# Nanobody designs against a bacterial glutamyl-tRNA amidotransferase

Target, glutamyl-tRNA amidotransferase (possibly a single domain): MEAGRTDLSEKEEEELRIFEPDLPMEMDDEAIRQIVRKVIRDSGAESIRDLGKVMGPVMKELTGRADGKRVQMIVREELGG

Starting nanobody, numbered sequentially along the chain: QVQLQESGGGLVMTGGSLRLSCAVSGRTSSLDIVAWFRQAPGKEREFVSGMYWNGGSTYSADSVKDRFTISRDKTKNTVYLQMNSLKPEDTAVYYCAAIFDLDGIDRYDPNVYYYWGQGTQVTVSS

Backbone model:
């Protein structure tokens, strides 16, 4: 039975535990904002036109610990948009 | 959270056709735009064609709008670029890219996109 949601194998369960129990799955907004501010400073981003050069490094650093749309909203706020 | 992988590139003669694929995976339900960009040697990345993920509306650069068609297979979460009547100047690495669209974003500007595939080479020989 290969319905992964209800009947996960031990391997799939181990992968879920690696991503969920041992690492925070969701960072709070302030932690995200600190990372965003660092990236904005380091990249020299000045406006929403620089969205990609901020979002790329931020999403790489977060490694799935925050929703991309939520992160984008925070980046827009920090860029003054 | 969103991963993009291009395929379908290769060598083709002038006048020929090629179909590129962009497999889209991860948290795709909120995605707004998937677009194709290309970068020729020594040039900046430029917009080719894009589409809205949910509504299916498409838009293309004037230079390719009569020759290239973007489409999507909803059952496979795959975006295609059908390229017809290829010319040597179409030679480039082709990238698919994705973004959540917001007011005030220039969807033609590669600098606003942040989900990118690794690229697939298209070479059009004379």
């Amino acid at each position: 039975m290969e319905a992964g949601r209800t009947d996960l194998s031990e391997k799939e369960e181990e992968e879920l535990r690696i991503f969920e129990p041992d690492l925070p799955m969701e960072m709070d907004d302030e932690a995200i904002r600190q990372i965003v501010r660092k990236v904005i400073r380091d990249s020299g981003a000045e406006s929403i036109r620089d969205l990609g050069k901020v979002m790329g490094p931020v999403m790489k650093e977060l490694t799935g610990r925050a929703d991309g749309k939520r992160v984008q909203m925070i980046v827009r706020e920090e860029l003054g948009g | 959270q969103v991963q993009l992988q291009e395929s379908g590139g290769g060598l083709v003669m002038t006048g020929g056709s090629l179909r590129l694929s962009c497999a889209v995976s991860g948290r795709t339900s909120s995605l707004d735009i998937v677009a194709w960009f290309r970068q020729a040697p020594g040039k900046e990345r430029e917009f080719v064609s894009g589409m809205y993920w949910n509504g299916g509306s498409t838009y293309s650069a004037d230079s390719v709008k009569d020759r290239f068609t973007i489409s999507r297979d909803k059952t496979k979460n795959t975006v295609y670029l059908q390229m017809n009547s290829l010319k040597p100047e179409d030679t480039a690495v082709y990238y698919c890219a994705a973004i959540f669209d917001l007011d005030g974003i220039d969807r033609y500007d590669p600098n606003v996109y942040y989900y990118w595939g690794q690229g697939t080479q298209v070479t059009v020989s004379s």

All structures and effects on binding described here are computed predictions, not measurements.

## 1. What does F100N+D103W do?

Prediction: The design binds more weakly than the starting nanobody. In the binder's CDR3 loop, Phe100 rests against the target's Gly68 and Lys69, while the backbone hydrogen bonds at positions 100 and 103 involve the target's Gln72 and Arg76. The variant has no reliable placement, so either lost packing or tryptophan's bulk could be responsible.

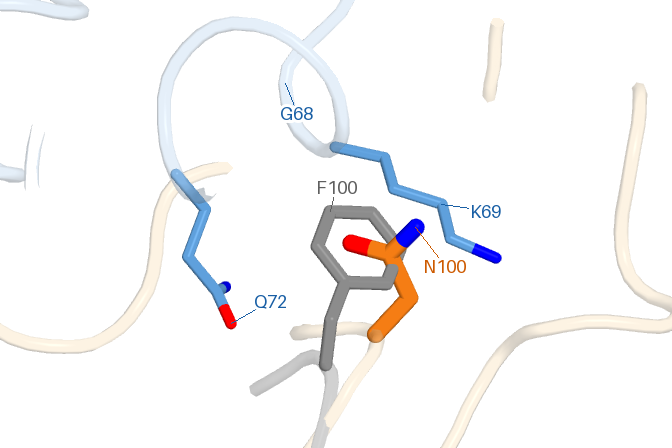
F100N near the target's Gly68, Lys69 and Gln72, with the old side chain gray, the new one orange and target residues blue. Each close-up shows one of several predicted models, with close polar atoms joined by dashes; the description keeps to bonds found in a majority of the models.

## 2. How does R27Y+L102F compare?

Prediction: The pair is neutral. Arg27, in CDR1, only grazes the target's Asp67, and Leu102 lies against its Gln72. Neither aromatic replacement makes a lasting contact, which suggests that the original contacts contribute little here.

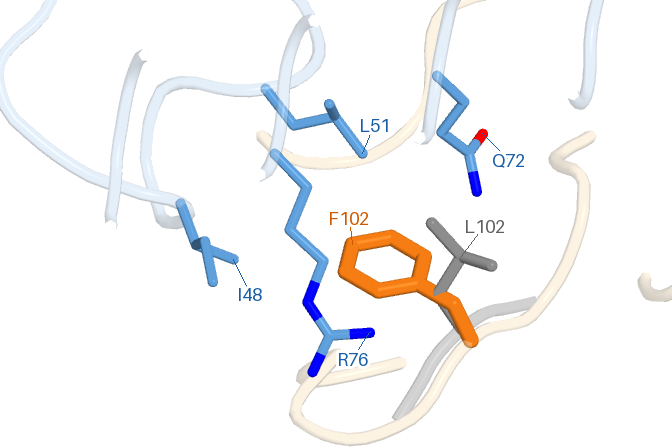
L102F near the target's Ile48, Leu51, Gln72 and Arg76, with the old binder superimposed on the new pose.

## 3. What follows from N111G+Y115F?

Prediction: The design binds more tightly and becomes the best design so far. Gly111 preserves asparagine's backbone-to-backbone hydrogen bond with the target's Gly52, while Phe115 gives up tyrosine's faint contact with its Met59.

The gains appear elsewhere: the binder's Ser30 meets the target's Lys69, Ile105 packs against Arg76, and Asp109 forms a salt bridge with Arg49. Glycine may let CDR3 settle differently, though neither substitution is tested alone.

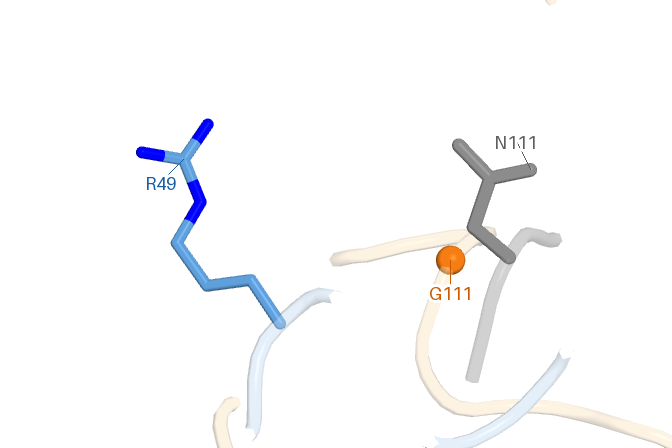
N111G, shown with the target's Arg49.

## 4. What is the effect of L102F+I105V?

Prediction: Binding is essentially unchanged from design 3. Position 102 has no stable target contact as leucine or phenylalanine. The shorter Val105 still reaches the target's Ile48 but no longer Arg76, and the binder's Ser30 stops packing against Lys69. Both lost contacts seem dispensable.

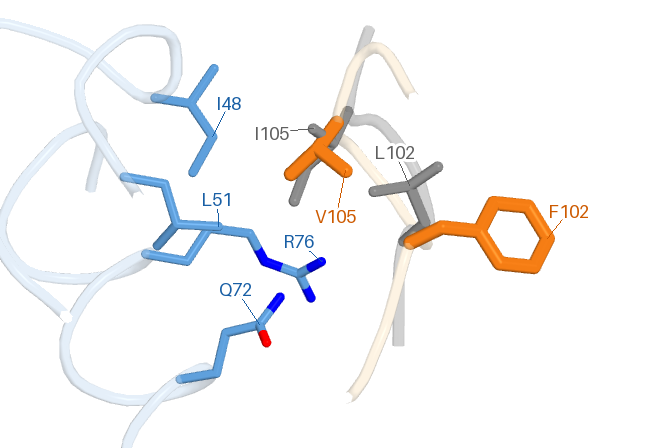
I105V and L102F near the target's Ile48, Leu51, Gln72 and Arg76.

## 5. How does D103R+Y113Q fare?

Prediction: The pair is strongly deleterious, leaving no dependable binding pose. Asp103 has a backbone hydrogen bond with the target's Arg76, whereas Tyr113 only brushes its Gly52. Placing arginine beside arginine could cause repulsion, but removing the tyrosine ring may also matter.

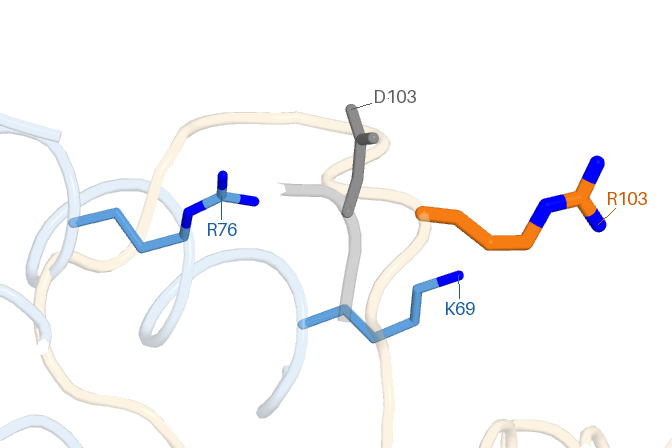
D103R near the target's Lys69 and Arg76, with the variant superimposed on the earlier design's pose.

## 6. What happens with R27K+Y114L?

Prediction: The design binds much more weakly and cannot be placed with confidence. In the best design so far, Arg27 forms a salt bridge with the target's Asp67. Tyr114 lies against the target's helical residues Leu51, Gly52, Met55 and Gln72, and hydrogen-bonds to Gln72. Lysine retains the charge at 27, so the likelier cause is leucine's lack of a ring and hydroxyl.

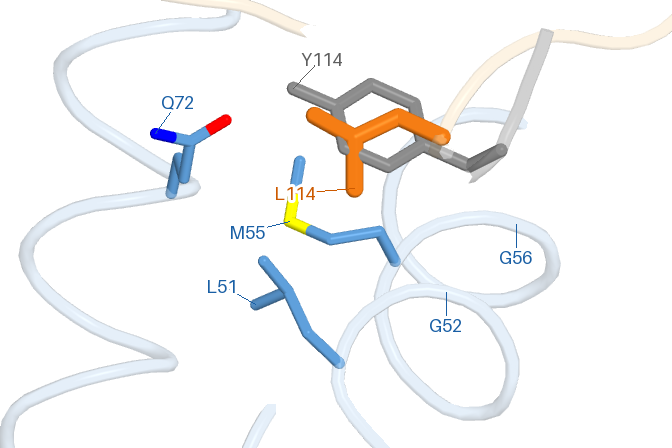
Y114L among the target's Leu51, Gly52, Met55 and Gln72.

## 7. What does S30A+D101E change?

Prediction: The substitutions are neutral together. Ala30 retains only a trace of serine's contact with the target's Lys69. Glu101 keeps aspartate's backbone hydrogen bond with the target's Gln72, and its longer side chain adds a salt bridge with Arg76. The binder's Phe100 also reaches the target's Met59, yet these additions bring no net gain.

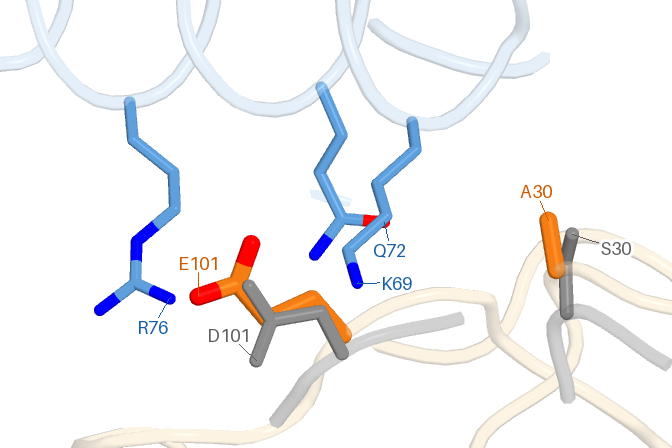
D101E and S30A near the target's Lys69, Gln72 and Arg76.

## 8. Where does G111E+V112Q lead?

Prediction: The result is unfavorable. Glu111 maintains the backbone bond with the target's Gly52. However, Val112's packing against the target's Leu51 gives way to glancing contacts between Gln112 and Ile48, Arg49, Leu51 and Gly52, and the binder's Ile105 loses Arg76. A polar amide plausibly suits leucine's hydrocarbon surface less well than valine does.

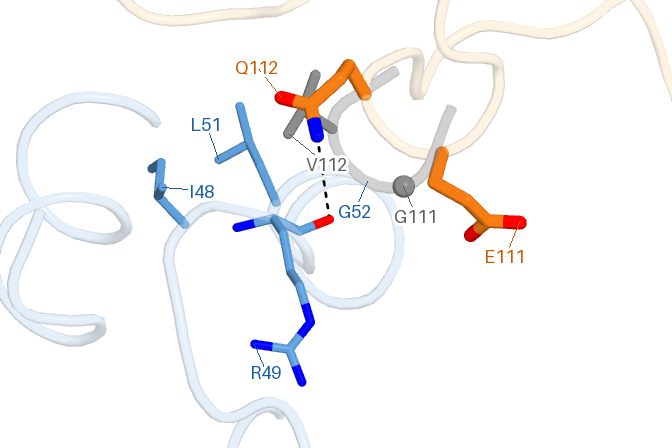
G111E and V112Q beside the target's Ile48, Arg49, Leu51 and Gly52.

## 9. What about G111I+V112M?

Prediction: The design binds more weakly, with an uncertain pose. Both replacements are hydrophobic, but they enlarge the segment where Gly111 bonds to the target's Gly52 and Val112 meets its Leu51. Such a close backbone approach may leave little room for branching or extra length.

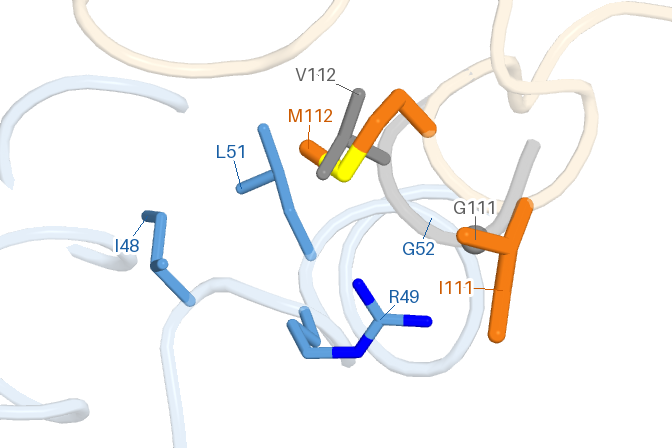
G111I and V112M beside the target's Ile48, Arg49, Leu51 and Gly52.

## 10. How does D101I+V112F affect binding?

Prediction: The pair is deleterious, and no trustworthy pose emerges. Isoleucine removes the charge from Asp101, which has a backbone bond with the target's Gln72. Phenylalanine puts a large ring where valine fits against its Leu51. Every design replacing Val112 so far ranks lower, consistent with a preference for a compact nonpolar residue.

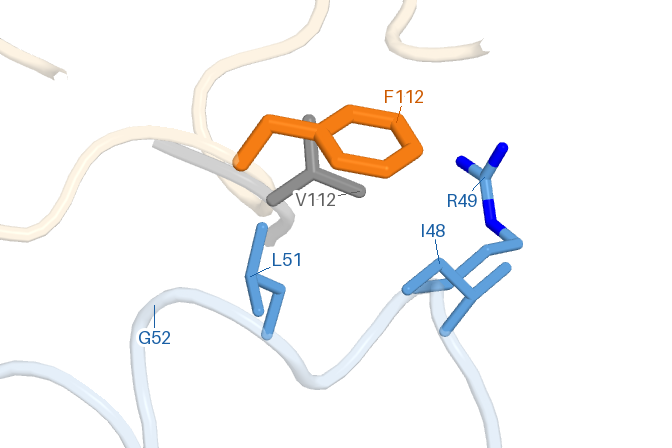
V112F beside the target's Ile48, Arg49, Leu51 and Gly52.

## 11. What comes of R27Y+Y114H?

Prediction: Binding is far weaker, and the pose is unresolved. Tyr27 cannot reproduce arginine's salt bridge with the target's Asp67. His114 is smaller and more polar than tyrosine, and may fail to cover the target's Leu51 and Met55 while reaching Gln72. R27Y is tolerated in design 2, which points toward position 114, although that comparison predates the salt bridge.

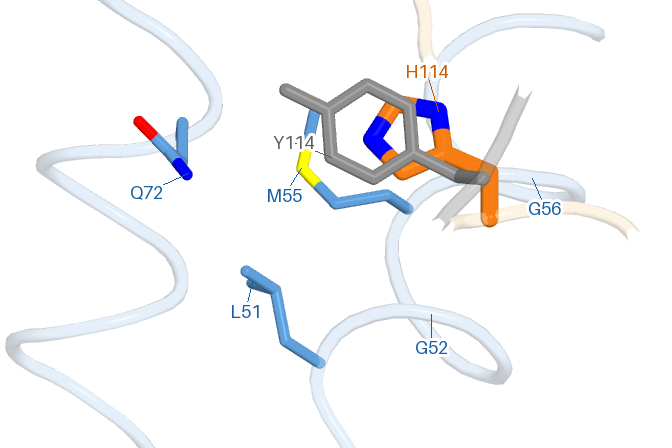
Y114H among the target's Leu51, Gly52, Met55 and Gln72.

## 12. What does D101Y+Y114H do?

Prediction: The combination is highly unfavorable, with no reliable placement. Asp101 and Tyr114 both hydrogen-bond with the target's Gln72, so two partners of one residue change together. Arg27 is intact this time, strengthening the inference that histidine is a poor stand-in at 114.

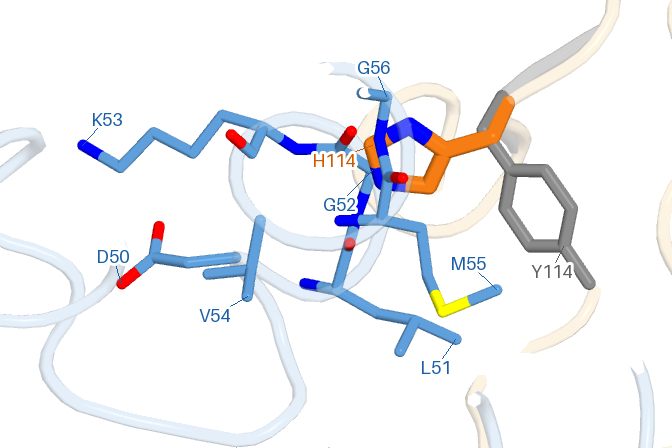
Y114H near the target's Leu51, Gly52 and Met55, with the variant superimposed on the earlier design's pose.

## 13. How does I99L+Y114L compare?

Prediction: The design binds much more weakly and lacks a credible pose. Ile99 only skims the target's Leu51 and Gln72, and leucine is its isomer. The large drop shared with design 6 therefore most likely reflects the loss of Tyr114's broad packing and hydrogen bond.

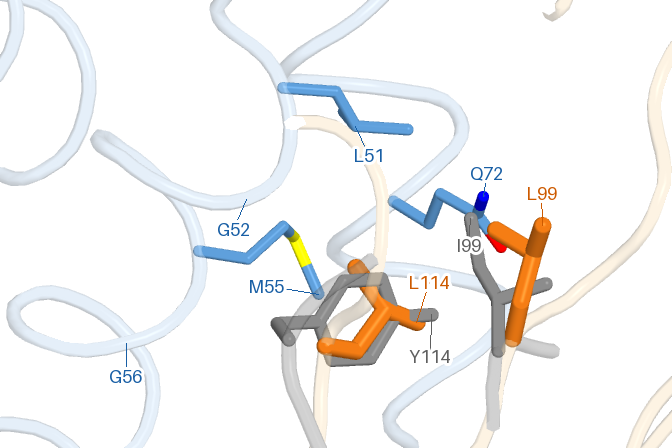
Y114L and I99L near the target's Leu51, Gly52, Met55 and Gln72.

## 14. What is the effect of L102H+I105Q?

Prediction: The substitutions are deleterious together, and the pose becomes uncertain. Leu102 has no persistent target contact, while Ile105 packs against the target's Ile48 and Arg76. Since valine is tolerated at 105, nonpolar character may matter more there than length, though His102 could share the blame.

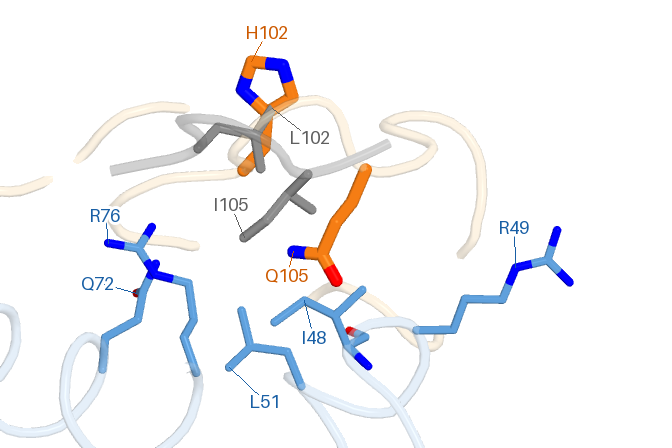
I105Q and L102H near the target's Ile48, Leu51, Gln72 and Arg76.

## 15. What happens with D101R+G104Y?

Prediction: Binding is much weaker, with no settled pose. Asp101 has its backbone bond with the target's Gln72, and Gly104 lightly touches its Arg76. Arginine brings positive charge toward the target's already positive Lys69 and Arg76, while tyrosine could crowd the loop at 104.

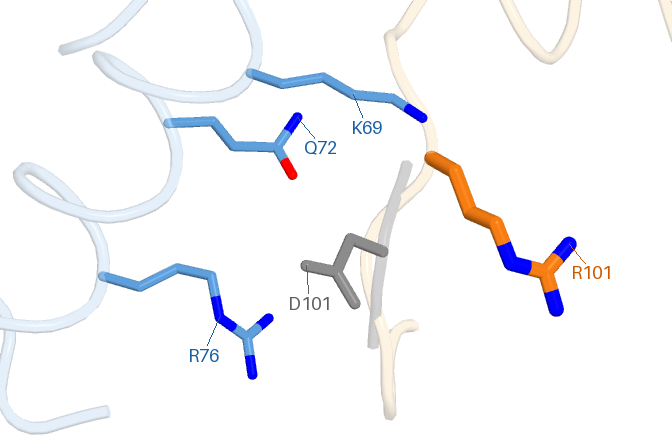
D101R near the target's Lys69, Gln72 and Arg76.

## 16. How does D101L+L102Y fare?

Prediction: The pair is unfavorable, and its placement is unreliable. Leu102 has no regular contact to lose, but Asp101 is bonded to the target's Gln72. Designs with isoleucine, tyrosine, arginine or leucine at 101 all rank lower, whereas the glutamate design holds level. An acid seems preferred, though each comparison includes a second substitution.

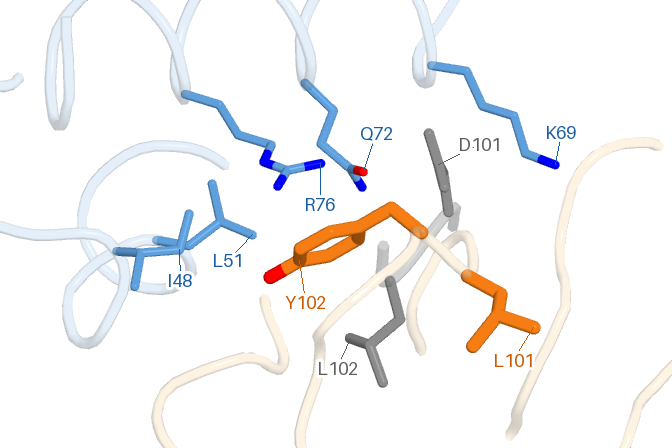
D101L and L102Y near the target's Leu51, Lys69, Gln72 and Arg76.

## 17. What follows from Y52R+F100L?

Prediction: The pair is beneficial and replaces design 3 as the best design so far. The binder's position 52, in CDR2, has no sustained target contact before or after. Leu100 still packs against the target's Gly68 but loses phenylalanine's Lys69 contact and the backbone bond with Gln72. The binder's Ser30 and Ile105 also stop packing against the target's Lys69 and Arg76, respectively. These contacts do not explain the gain.

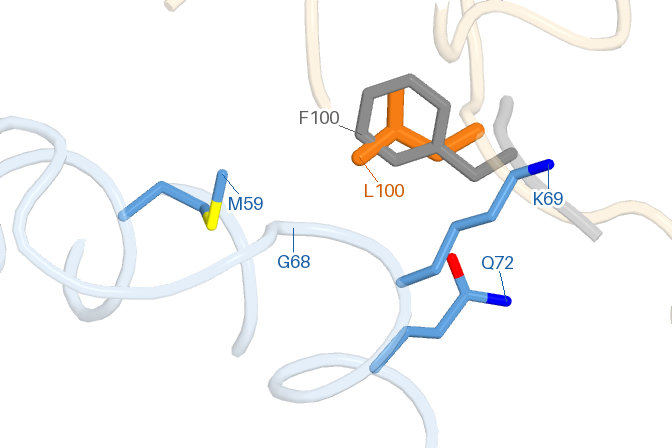
F100L near the target's Met59, Gly68, Lys69 and Gln72.

## 18. What does L102V+R107P change?

Prediction: The design binds much more tightly than design 17, and both substitutions are carried forward. Neither position consistently touches the target before or after, so direct contacts offer no explanation. Proline and branched valine both restrict backbone motion and might steady CDR3. Removing Arg107 also reduces positive charge on a loop that faces a basic surface.

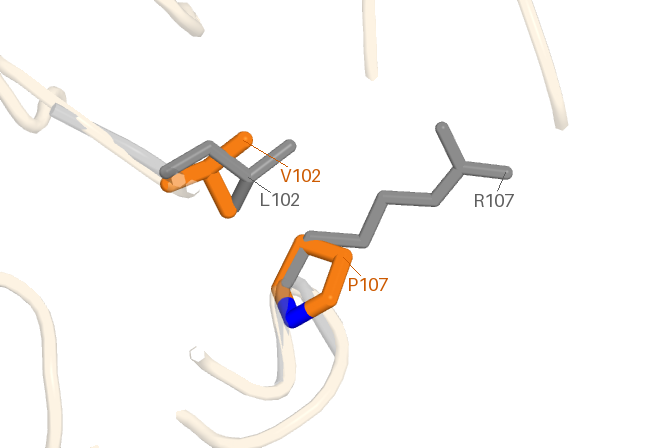
L102V and R107P, with no target residue close enough to be drawn.

## 19. Where does Y113W+Y114F lead?

Prediction: The combination is strongly deleterious compared with design 18. Trp113, like tyrosine, just brushes the target's Gly52. Phe114 still packs against the target's Leu51, Gly52, Met55 and Gln72 but loses the hydrogen bond to Gln72. A new contact between the binder's Ile105 and the target's Leu51 does not compensate. The missing hydroxyl is the likeliest cause, although tryptophan's effect cannot be separated.

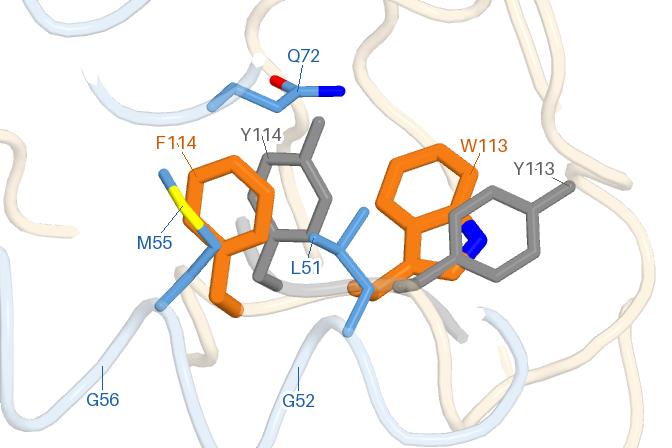
Y114F and Y113W near the target's Leu51, Gly52, Met55 and Gln72.

## What does this target want from a binder?

Design 18 is the best overall, carrying Y52R+F100L+L102V+R107P+N111G+Y115F. It is predicted to bind much more tightly than the starting nanobody, with moderate confidence in the modelled interface.

Final sequence: QVQLQESGGGLVMTGGSLRLSCAVSGRTSSLDIVAWFRQAPGKEREFVSGMRWNGGSTYSADSVKDRFTISRDKTKNTVYLQMNSLKPEDTAVYYCAAILDVDGIDPYDPGVYYFWGQGTQVTVSS

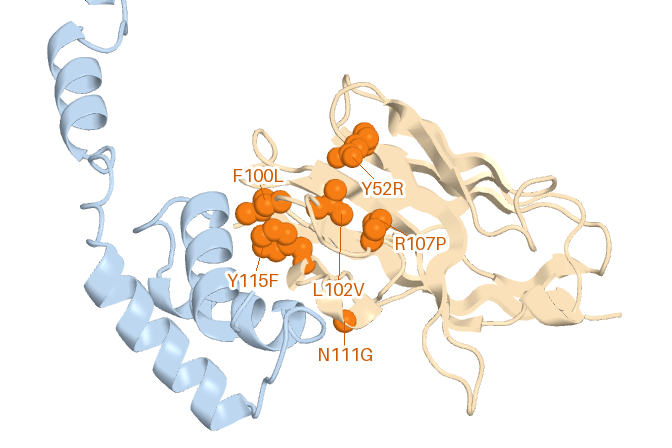
The final complex, with the target pale blue, the binder pale orange and side chains that differ from the start as orange spheres.

The predictions favor an interface carried by CDR3 and centered on Tyr114, which covers the target's Leu51, Gly52, Met55 and Gln72 and hydrogen-bonds to Gln72. Beside it, they favor glycine at 111, backbone-bonded to the target's Gly52, and compact, nonpolar valine at 112 against its Leu51. Hydrophobic Leu100 meets the target's Gly68 and Lys69.

Acidic residues appear to suit this basic surface. The binder's Asp101 and Asp103 have backbone bonds with the target's Gln72 and Arg76, and Asp109 pairs with its Arg49. Away from direct contact, the predictions favor Val102 together with Pro107.

Because substitutions come in pairs, individual effects remain inferences. With that caveat, the predictions argue against replacing Tyr114, giving up the acids at 101 or 103, enlarging residues 111 and 112, or putting a polar side chain at 105 or 112.